Fitting a nanobody to an EthD domain

A binder for this EthD domain-containing protein from Sphingomonadaceae faces a mixed surface. Greasy side chains from helices and strands lie beside charged residues and backbone groups. Covering the first kind is usually favorable, but polar groups that lose their water need new partners.

The target sequence: MLKAVVLLRRKNDLTVDQFIDHYENRHVPLVREVLPTIGRYVRNYLDHTSVSAGRQEGDAPTPYFDVITELWFEDDAAYQAFVAALSDPEVSRRLQEDEERFLDRSIVQTYPVREYVA

The starting nanobody: QVQLVESGGGLVQAGGSLRLSCAASGRGSSNANMGWFRQAPGKEREFVAAILVIGGATYYADSVKGRFTISRDNAKNTVYLQMNSLKPEDTAVYYCAADHRLYAGRGDEDYSYWGQGTQVTVSS

Computed backbone of the complex, before any changes:
């Protein structure tokens, strides 16, 4: 079983609502079409009302992100199918092109995680 | 910032083998997808191989599949490209690249960090 967390920032010219609309209504359907063996696929859109919403000159070194996306592969077969799908250059191209429409691709972080549940 | 330094290039006869190394350093360097690209004289830079940070899966260009193997030594923070059955058309400058996305892209625009390159020359 593998779980990953991906930290993403919206493209600079999008509002939060436009970002959510694209991610949920364009990107998620594309991902489910071309990477169908991702199990759980959860987008946690950060609530910026309690923190500084944007970058400013002299910002702290901690990166600003708009969403924390969780995804999970139930077993090795699901993971290997995901890898196989990404071996197709057309899949990679479609994903890259859509990401350019809504993501700041220079600010992406991906972590494998070990999950503990009480 | 991730910094990447390639080594292991050189001159080799067709049919021979070489192993390239890419030593990674700097903040975030152990948490990155790693890839190899190559550029022959007069050609565009092309994808060779990549290894994912998530699960360690590997990807290969069709032209090298079965001959080249990418691997990672996490303790040394180093990525290797084992190149077997080398052909004259493998002659190129080989570049190590890194990126923090969920999946390893196949285009050079998908990678944020690059090494200086190491020359591989395969003589016929």
């Amino acid at each position: 079983m593998l779980k990953a967390v991906v930290l993403l920032r919206r493209k600079n010219d999008l509002t939060v609502d436009q970002f959510i609309d694209h991610y949920e209504n364009r990107h998620v359907p594309l991902v489910r079409e071309v990477l169908p063996t991702i199990g759980r696929y959860v987008r946690n859109y950060l609530d910026h009302t309690s923190v500084s919403a944007g970058r400013q000159e002299g910002d702290a070194p901690t990166p600003y992100f708009d969403v924390i996306t969780e995804l999970w592969f139930e077993d090795d077969a699901a993971y290997q199918a995901f890898v196989a799908a990404l071996s197709d250059p057309e899949v990679s191209r479609r994903l890259q092109e859509d990401e350019e429409r809504f993501l700041d691709r220079s600010i992406v972080q991906t972590y494998p995680v070990r999950e503990y549940v009480a | 910032q991730v910094q990447l330094v390639e080594s292991g290039g050189g001159l080799v006869q067709a049919g021979g083998s070489l192993r390239l190394s890419c030593a990674a350093s700097g903040r975030g360097s152990s948490n990155a997808n790693m890839g190899w690209f190559r550029q022959a004289p007069g050609k565009e830079r092309e994808f060779v191989a990549a290894i994912l940070v998530i699960g360690g899966a590997t990807y290969y260009a069709d032209s090298v599949k079965g001959r080249f193997t990418i691997s990672r030594d996490n303790a040394k923070n180093t990525v290797y490209l084992q190149m077997n059955s080398l052909k004259p058309e493998d002659t190129a400058v080989y570049y190590c690249a890194a990126d923090h996305r969920l999946y390893a892209g196949r285009g050079d625009e998908d990678y944020s960090y690059w090494g200086q390159g190491t020359q591989v020359t395969v003589s016929s």

All structures and binding outcomes here are predicted, not measured. Residues are numbered sequentially along each chain, not by an antibody scheme. A script makes each candidate by changing the parent sequence, the best design so far. The binder's changes fall in CDR1 (27 and 31), CDR2 (52 to 59) and CDR3 (100 to 109).

The first candidate is Leu52Phe + Arg106Lys. The binder's Leu52 grazes target Tyr79, and its Arg106 rests on target Ser87. The pair is predicted to disfavor binding. No reliable pose emerges, so contacts cannot say which change is responsible.

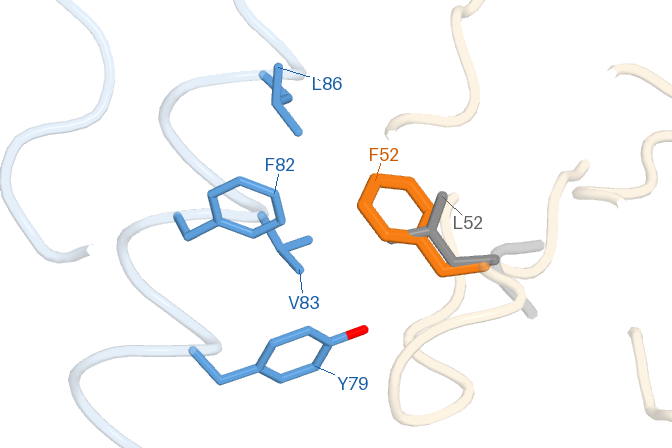
Leu52Phe beside target Tyr79, Phe82, Val83 and Leu86, with the old side chain gray, the new one orange and the target blue. The close-ups each come from a single predicted structure, whose polar contacts are dashed; the text follows the consensus of the predictions, so the two can differ.

Next comes Ala57Phe + Leu102Val + Arg106Lys. Ala57 touches target Tyr79 and Val83, Leu102 sits against target Val6, Leu71 and Phe82, and Arg106 meets Ser87. When modelled, the combination hurts binding. Its placement is uncertain, though valine may reach those hydrophobic partners poorly.

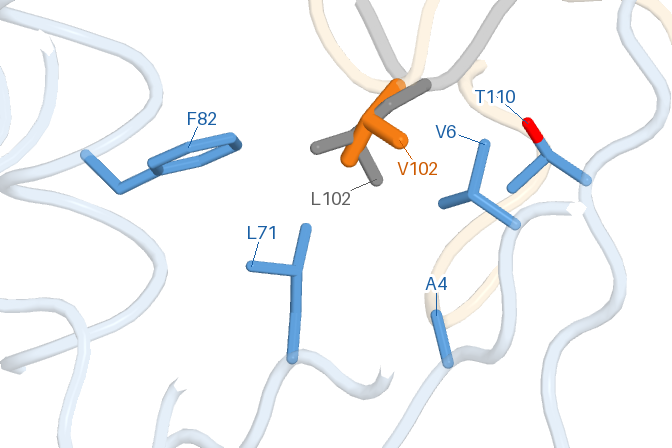
Leu102Val near target Val6, Leu71 and Phe82.

Ala57Pro + Arg101Ile replaces an alanine whose backbone hydrogen-bonds to target Tyr79 and an arginine close to the like charge of target Arg105. It is expected to weaken binding. There is no dependable structure, but proline's restricted backbone could cost more than any relief from repulsion gains.

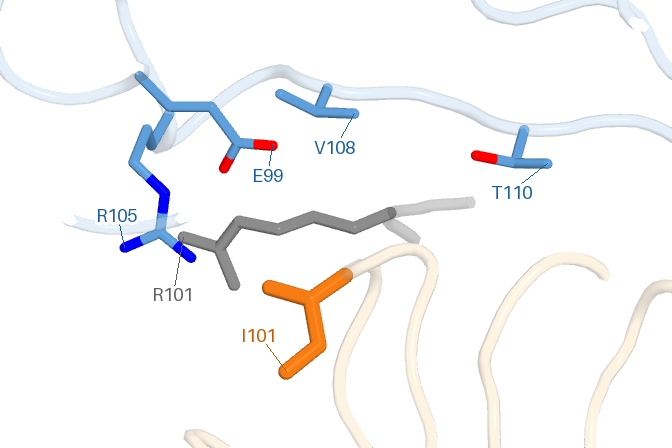
Arg101Ile near target Glu99, Arg105 and Val108.

Ile54Val + Tyr59Met alters CDR2, where Ile54 lies on target Ala4, Thr110 and Pro112, and Tyr59 on target Val83. The prediction favors this pair, which becomes the parent sequence. Val54 keeps Ala4, Pro112 and a backbone hydrogen bond to target Tyr79, while Met59 keeps Val83. Binder Val53 takes over the Thr110 contact, and binder Tyr103 gains packing against target Leu35 and Glu99. Slimmer side chains may let the loops settle more closely.

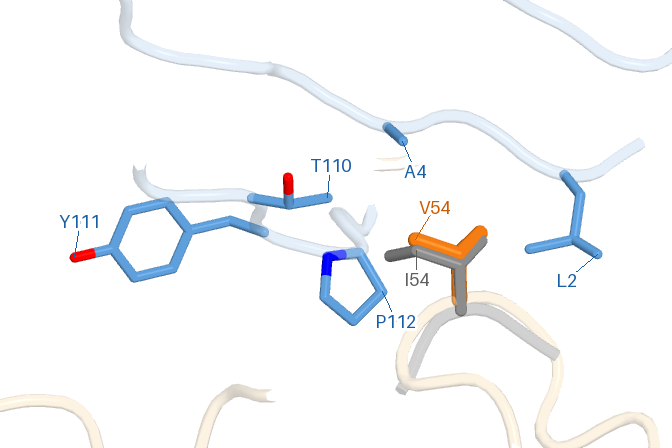
Ile54Val near target Ala4, Thr110 and Pro112.

In Gly55Lys + Arg101Tyr + Leu102Lys, the outgoing glycine skims target Leu2 and Tyr79, the arginine now forms a salt bridge with target Glu99, and the leucine touches target Leu71 and Phe82. Computed binding suffers badly. No clear pose results, but burying a lysine and losing a salt bridge are both plausible costs.

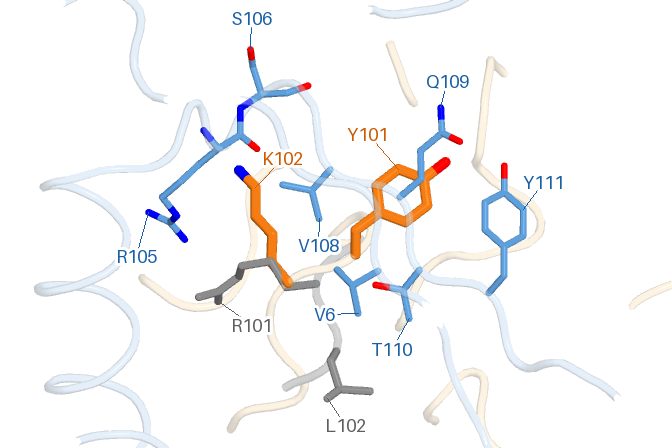
Leu102Lys + Arg101Tyr laid onto the parent's pose, near target Val6, Arg105 and Val108.

Arg27Thr + Leu102Asn changes the same leucine along with an arginine that has no steady target partner. It is expected to weaken binding greatly. The binder cannot be placed reliably, though a polar amide seems a poor match for the target's Leu71 and Phe82.

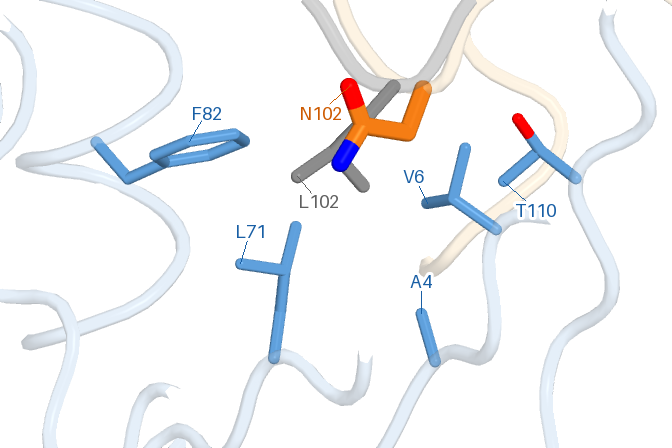
Leu102Asn near target Val6, Leu71 and Phe82.

Asn31Gly + Leu102Asn pairs that leucine change with the loss of Asn31, which touches target Tyr111 and hydrogen-bonds to the backbone of target Thr110. This strongly disfavors predicted binding, again without a trustworthy pose. Suspicion falls on the shared Asn102, although it is never tested alone.

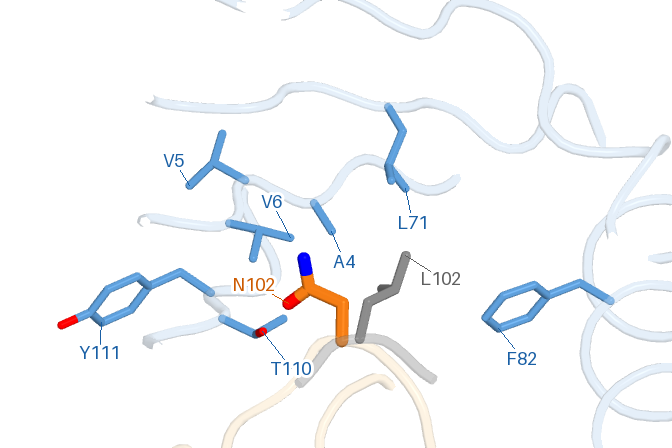
Leu102Asn laid onto the parent's pose, near target Leu71, Phe82 and Thr110.

Leu52Tyr + Tyr103Asp replaces a lightly engaged leucine and a tyrosine that hydrogen-bonds to target His27 and Glu99 while lying against target Leu35, Phe82, Leu86 and Leu95. In the model, this hurts binding. Tyr52 gains packing on target Val83 and Leu86, but Asp103 packs only against Leu86 and brings a negative charge close to Glu99. Repulsion and lost packing probably outweigh the gain.

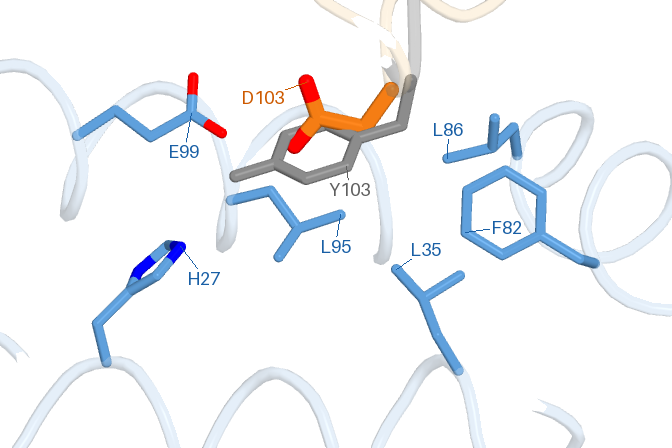
Tyr103Asp near target His27, Leu86, Leu95 and Glu99.

Gly55Asn + Arg106Asn changes the glycine beside target Leu2 and Tyr79, and an arginine that now hydrogen-bonds to target Ser87. Much weaker binding is expected. The pose is unresolved, but the shorter Asn106 may fail to reach Ser87, or the loop may need glycine's flexibility.

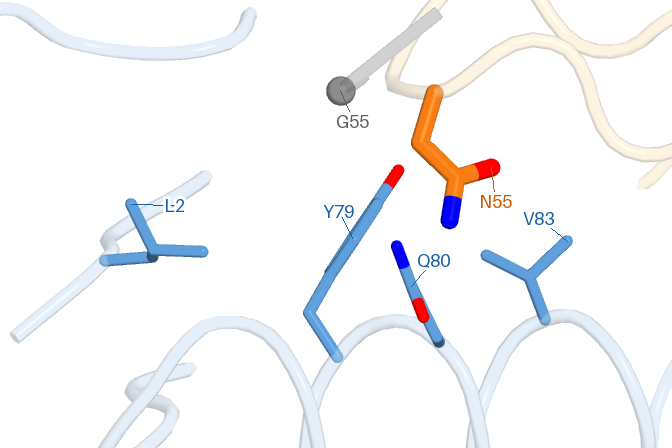
Gly55Asn near target Leu2, Tyr79 and Gln80.

His100Arg + Tyr103Val replaces a histidine resting on target Val108 and the tyrosine bonded to target His27 and Glu99. The pair strongly favors predicted binding and is carried forward. Arg100 hydrogen-bonds to the backbone of target Ser106 and Val108, while Val103 keeps target Leu86 and Leu95. Arginine's reach and hydrogen bond donors may more than repay the tyrosine's lost contacts.

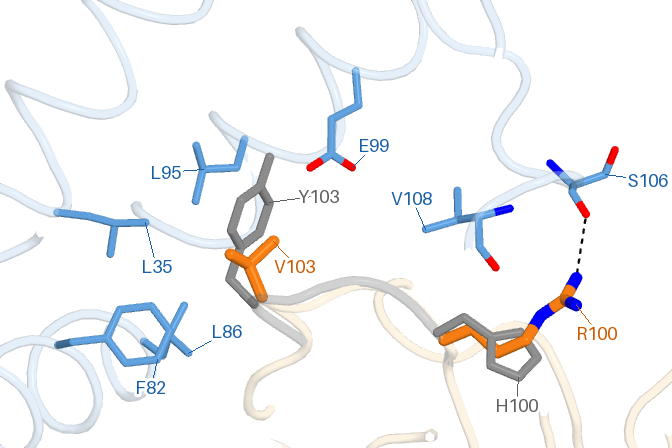
Tyr103Val + His100Arg near target Leu86, Leu95, Ser106 and Val108.

Met59Glu + Val103Tyr acts on two hydrophobic contacts, Met59 with target Val83 and Leu86, and Val103 with target Leu86 and Leu95. Modelled binding falls sharply, and no convincing complex forms. Since earlier parents accommodate Tyr103, a glutamate against the greasy helix is the likelier cause.

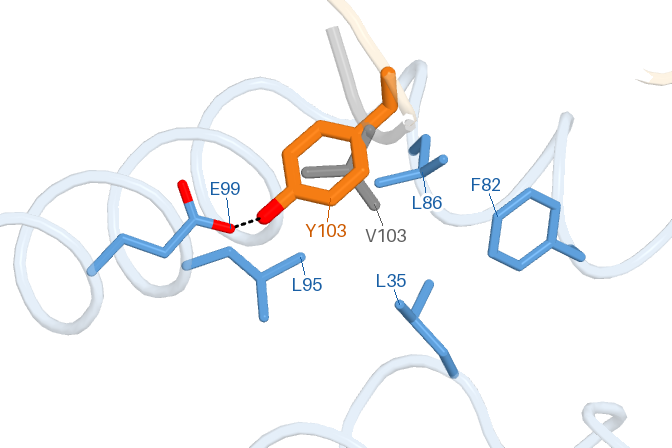
Val103Tyr near target Phe82, Leu86, Leu95 and Glu99.

With Arg101Gln + Ala104Tyr, the old arginine pairs with target Glu99 and leans on target Arg105 and Val108, and the alanine brushes target Leu86. The candidate is expected to bind far more weakly. Without a firm pose, a lost salt bridge and crowding by tyrosine remain guesses.

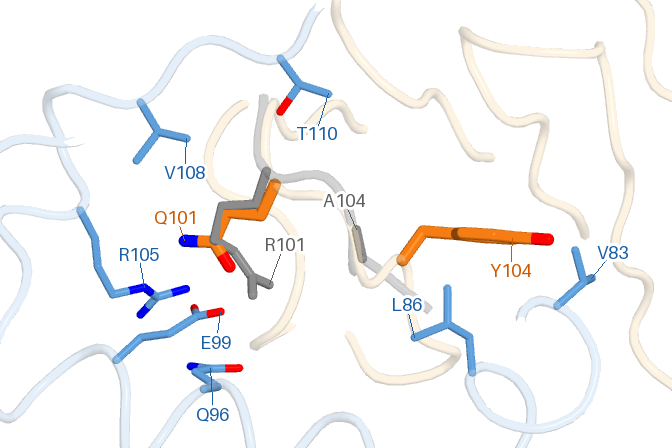
Arg101Gln + Ala104Tyr laid onto the parent's pose, near target Leu86, Glu99 and Arg105.

Arg101Ala + Arg106Glu replaces the arginines that meet target Glu99 and Ser87, respectively. Together the changes heavily disfavor computed binding. The geometry is uncertain, but alanine cannot form the salt bridge, and glutamate reverses the charge at 106.

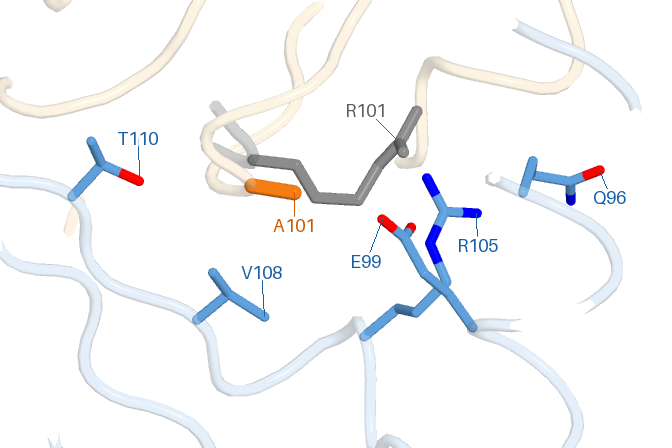
Arg101Ala near target Gln96, Glu99 and Arg105.

Leu102Trp + Val103Tyr + Glu109Gln changes the leucine on target Leu71, Phe82 and Thr110, the valine on target Leu86 and Leu95, and a glutamate whose backbone bonds to target Gln96. In the model it helps binding greatly, giving a new parent sequence. Trp102 reaches target Val6, Val31, Leu35 and Ile38 as well as Leu71 and Phe82. Tyr103 regains its hydrogen bond to target Glu99. Gln109 makes little contact, but binder Arg101 and Asp110 now bond to Gln96. The large indole probably fills a pocket that leucine leaves partly empty, though the three changes are not separated.

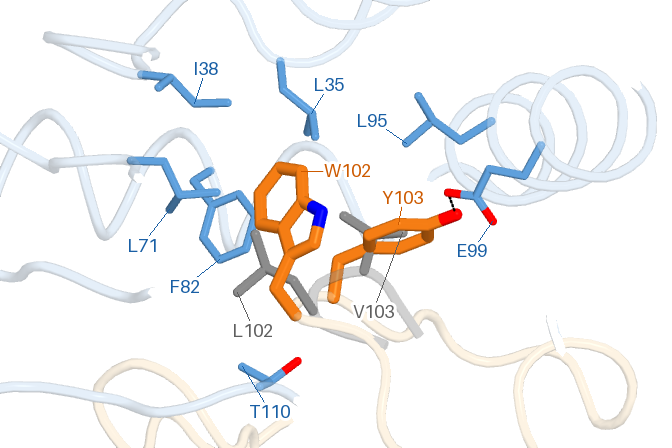
Leu102Trp + Val103Tyr near target Leu35, Ile38, Phe82 and Glu99.

Arg100His + Trp102Leu + Gly107Leu replaces the arginine bonded to the backbone of target Ser106, the tryptophan in the pocket, and a glycine with no steady partner. It is expected to weaken binding greatly. His100 lacks the Ser106 bond, and Leu102 packs against only Leu71 and Phe82. New contacts from Leu107 to target Pro89 and Arg93 apparently cannot compensate.

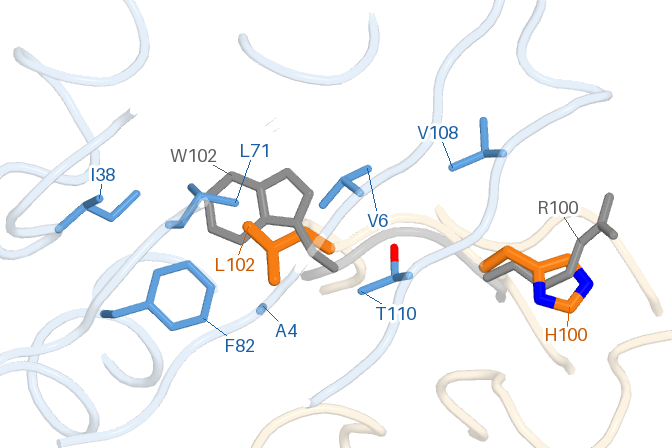
Trp102Leu + Arg100His near target Val6, Ile38, Phe82 and Val108.

Arg100His + Trp102Leu changes the same Ser106 and pocket partners while leaving Gly107 alone. It too strongly disfavors predicted binding. Again the Ser106 bond disappears and the pocket contacts shrink to Leu71 and Phe82. Arg100 and Trp102 therefore appear important as a pair, with their individual shares unknown.

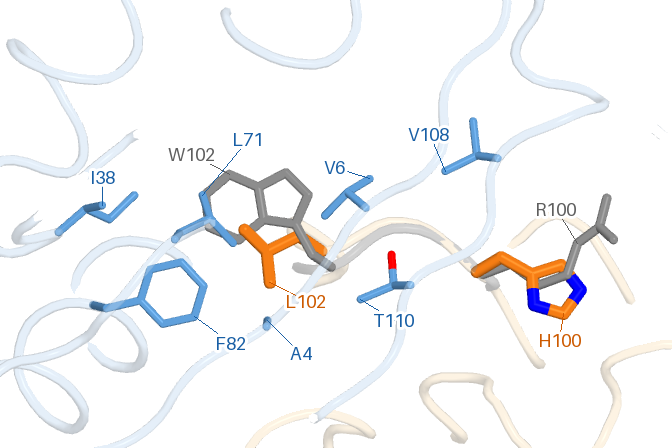
Trp102Leu + Arg100His near target Ile38, Leu71, Val108 and Thr110.

The best design carries Ile54Val + Tyr59Met + His100Arg + Leu102Trp + Glu109Gln. Its interface is modelled with confidence, and its predicted binding is far better than that of the start.

Its sequence: QVQLVESGGGLVQAGGSLRLSCAASGRGSSNANMGWFRQAPGKEREFVAAILVVGGATMYADSVKGRFTISRDNAKNTVYLQMNSLKPEDTAVYYCAADRRWYAGRGDQDYSYWGQGTQVTVSS

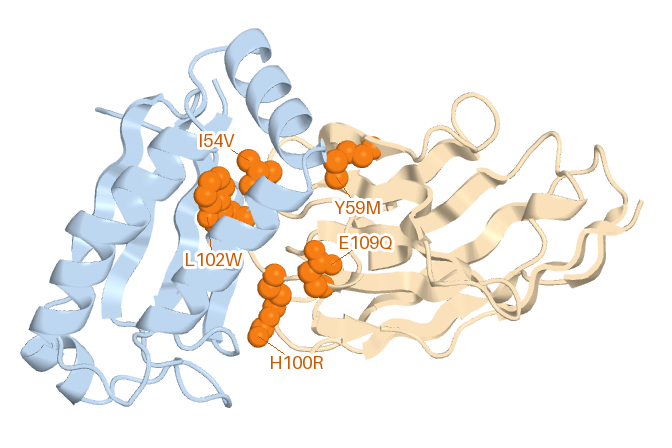
The final complex, with the target pale blue, the binder pale orange and side chains that differ from the start as orange spheres.

For this target, the predictions favor an interface carried mainly by CDR3. They favor a large aromatic at binder position 102, in the pocket around target Leu71 and Phe82, together with an arginine at 100 that reaches the target's backbone. Position 103 suits a side chain that covers target Leu86 and Leu95, with both valine and tyrosine appearing in improved designs. Arginines at 101 and 106 seem worth keeping, although they are only ever changed alongside other positions. In CDR2, compact Val54 and Ala57 supply packing and backbone bonds to target Tyr79. The predictions argue against combinations that put a small or polar residue at 102, or an acid at 103 near target Glu99 or at 59 against the target's hydrophobic helix face.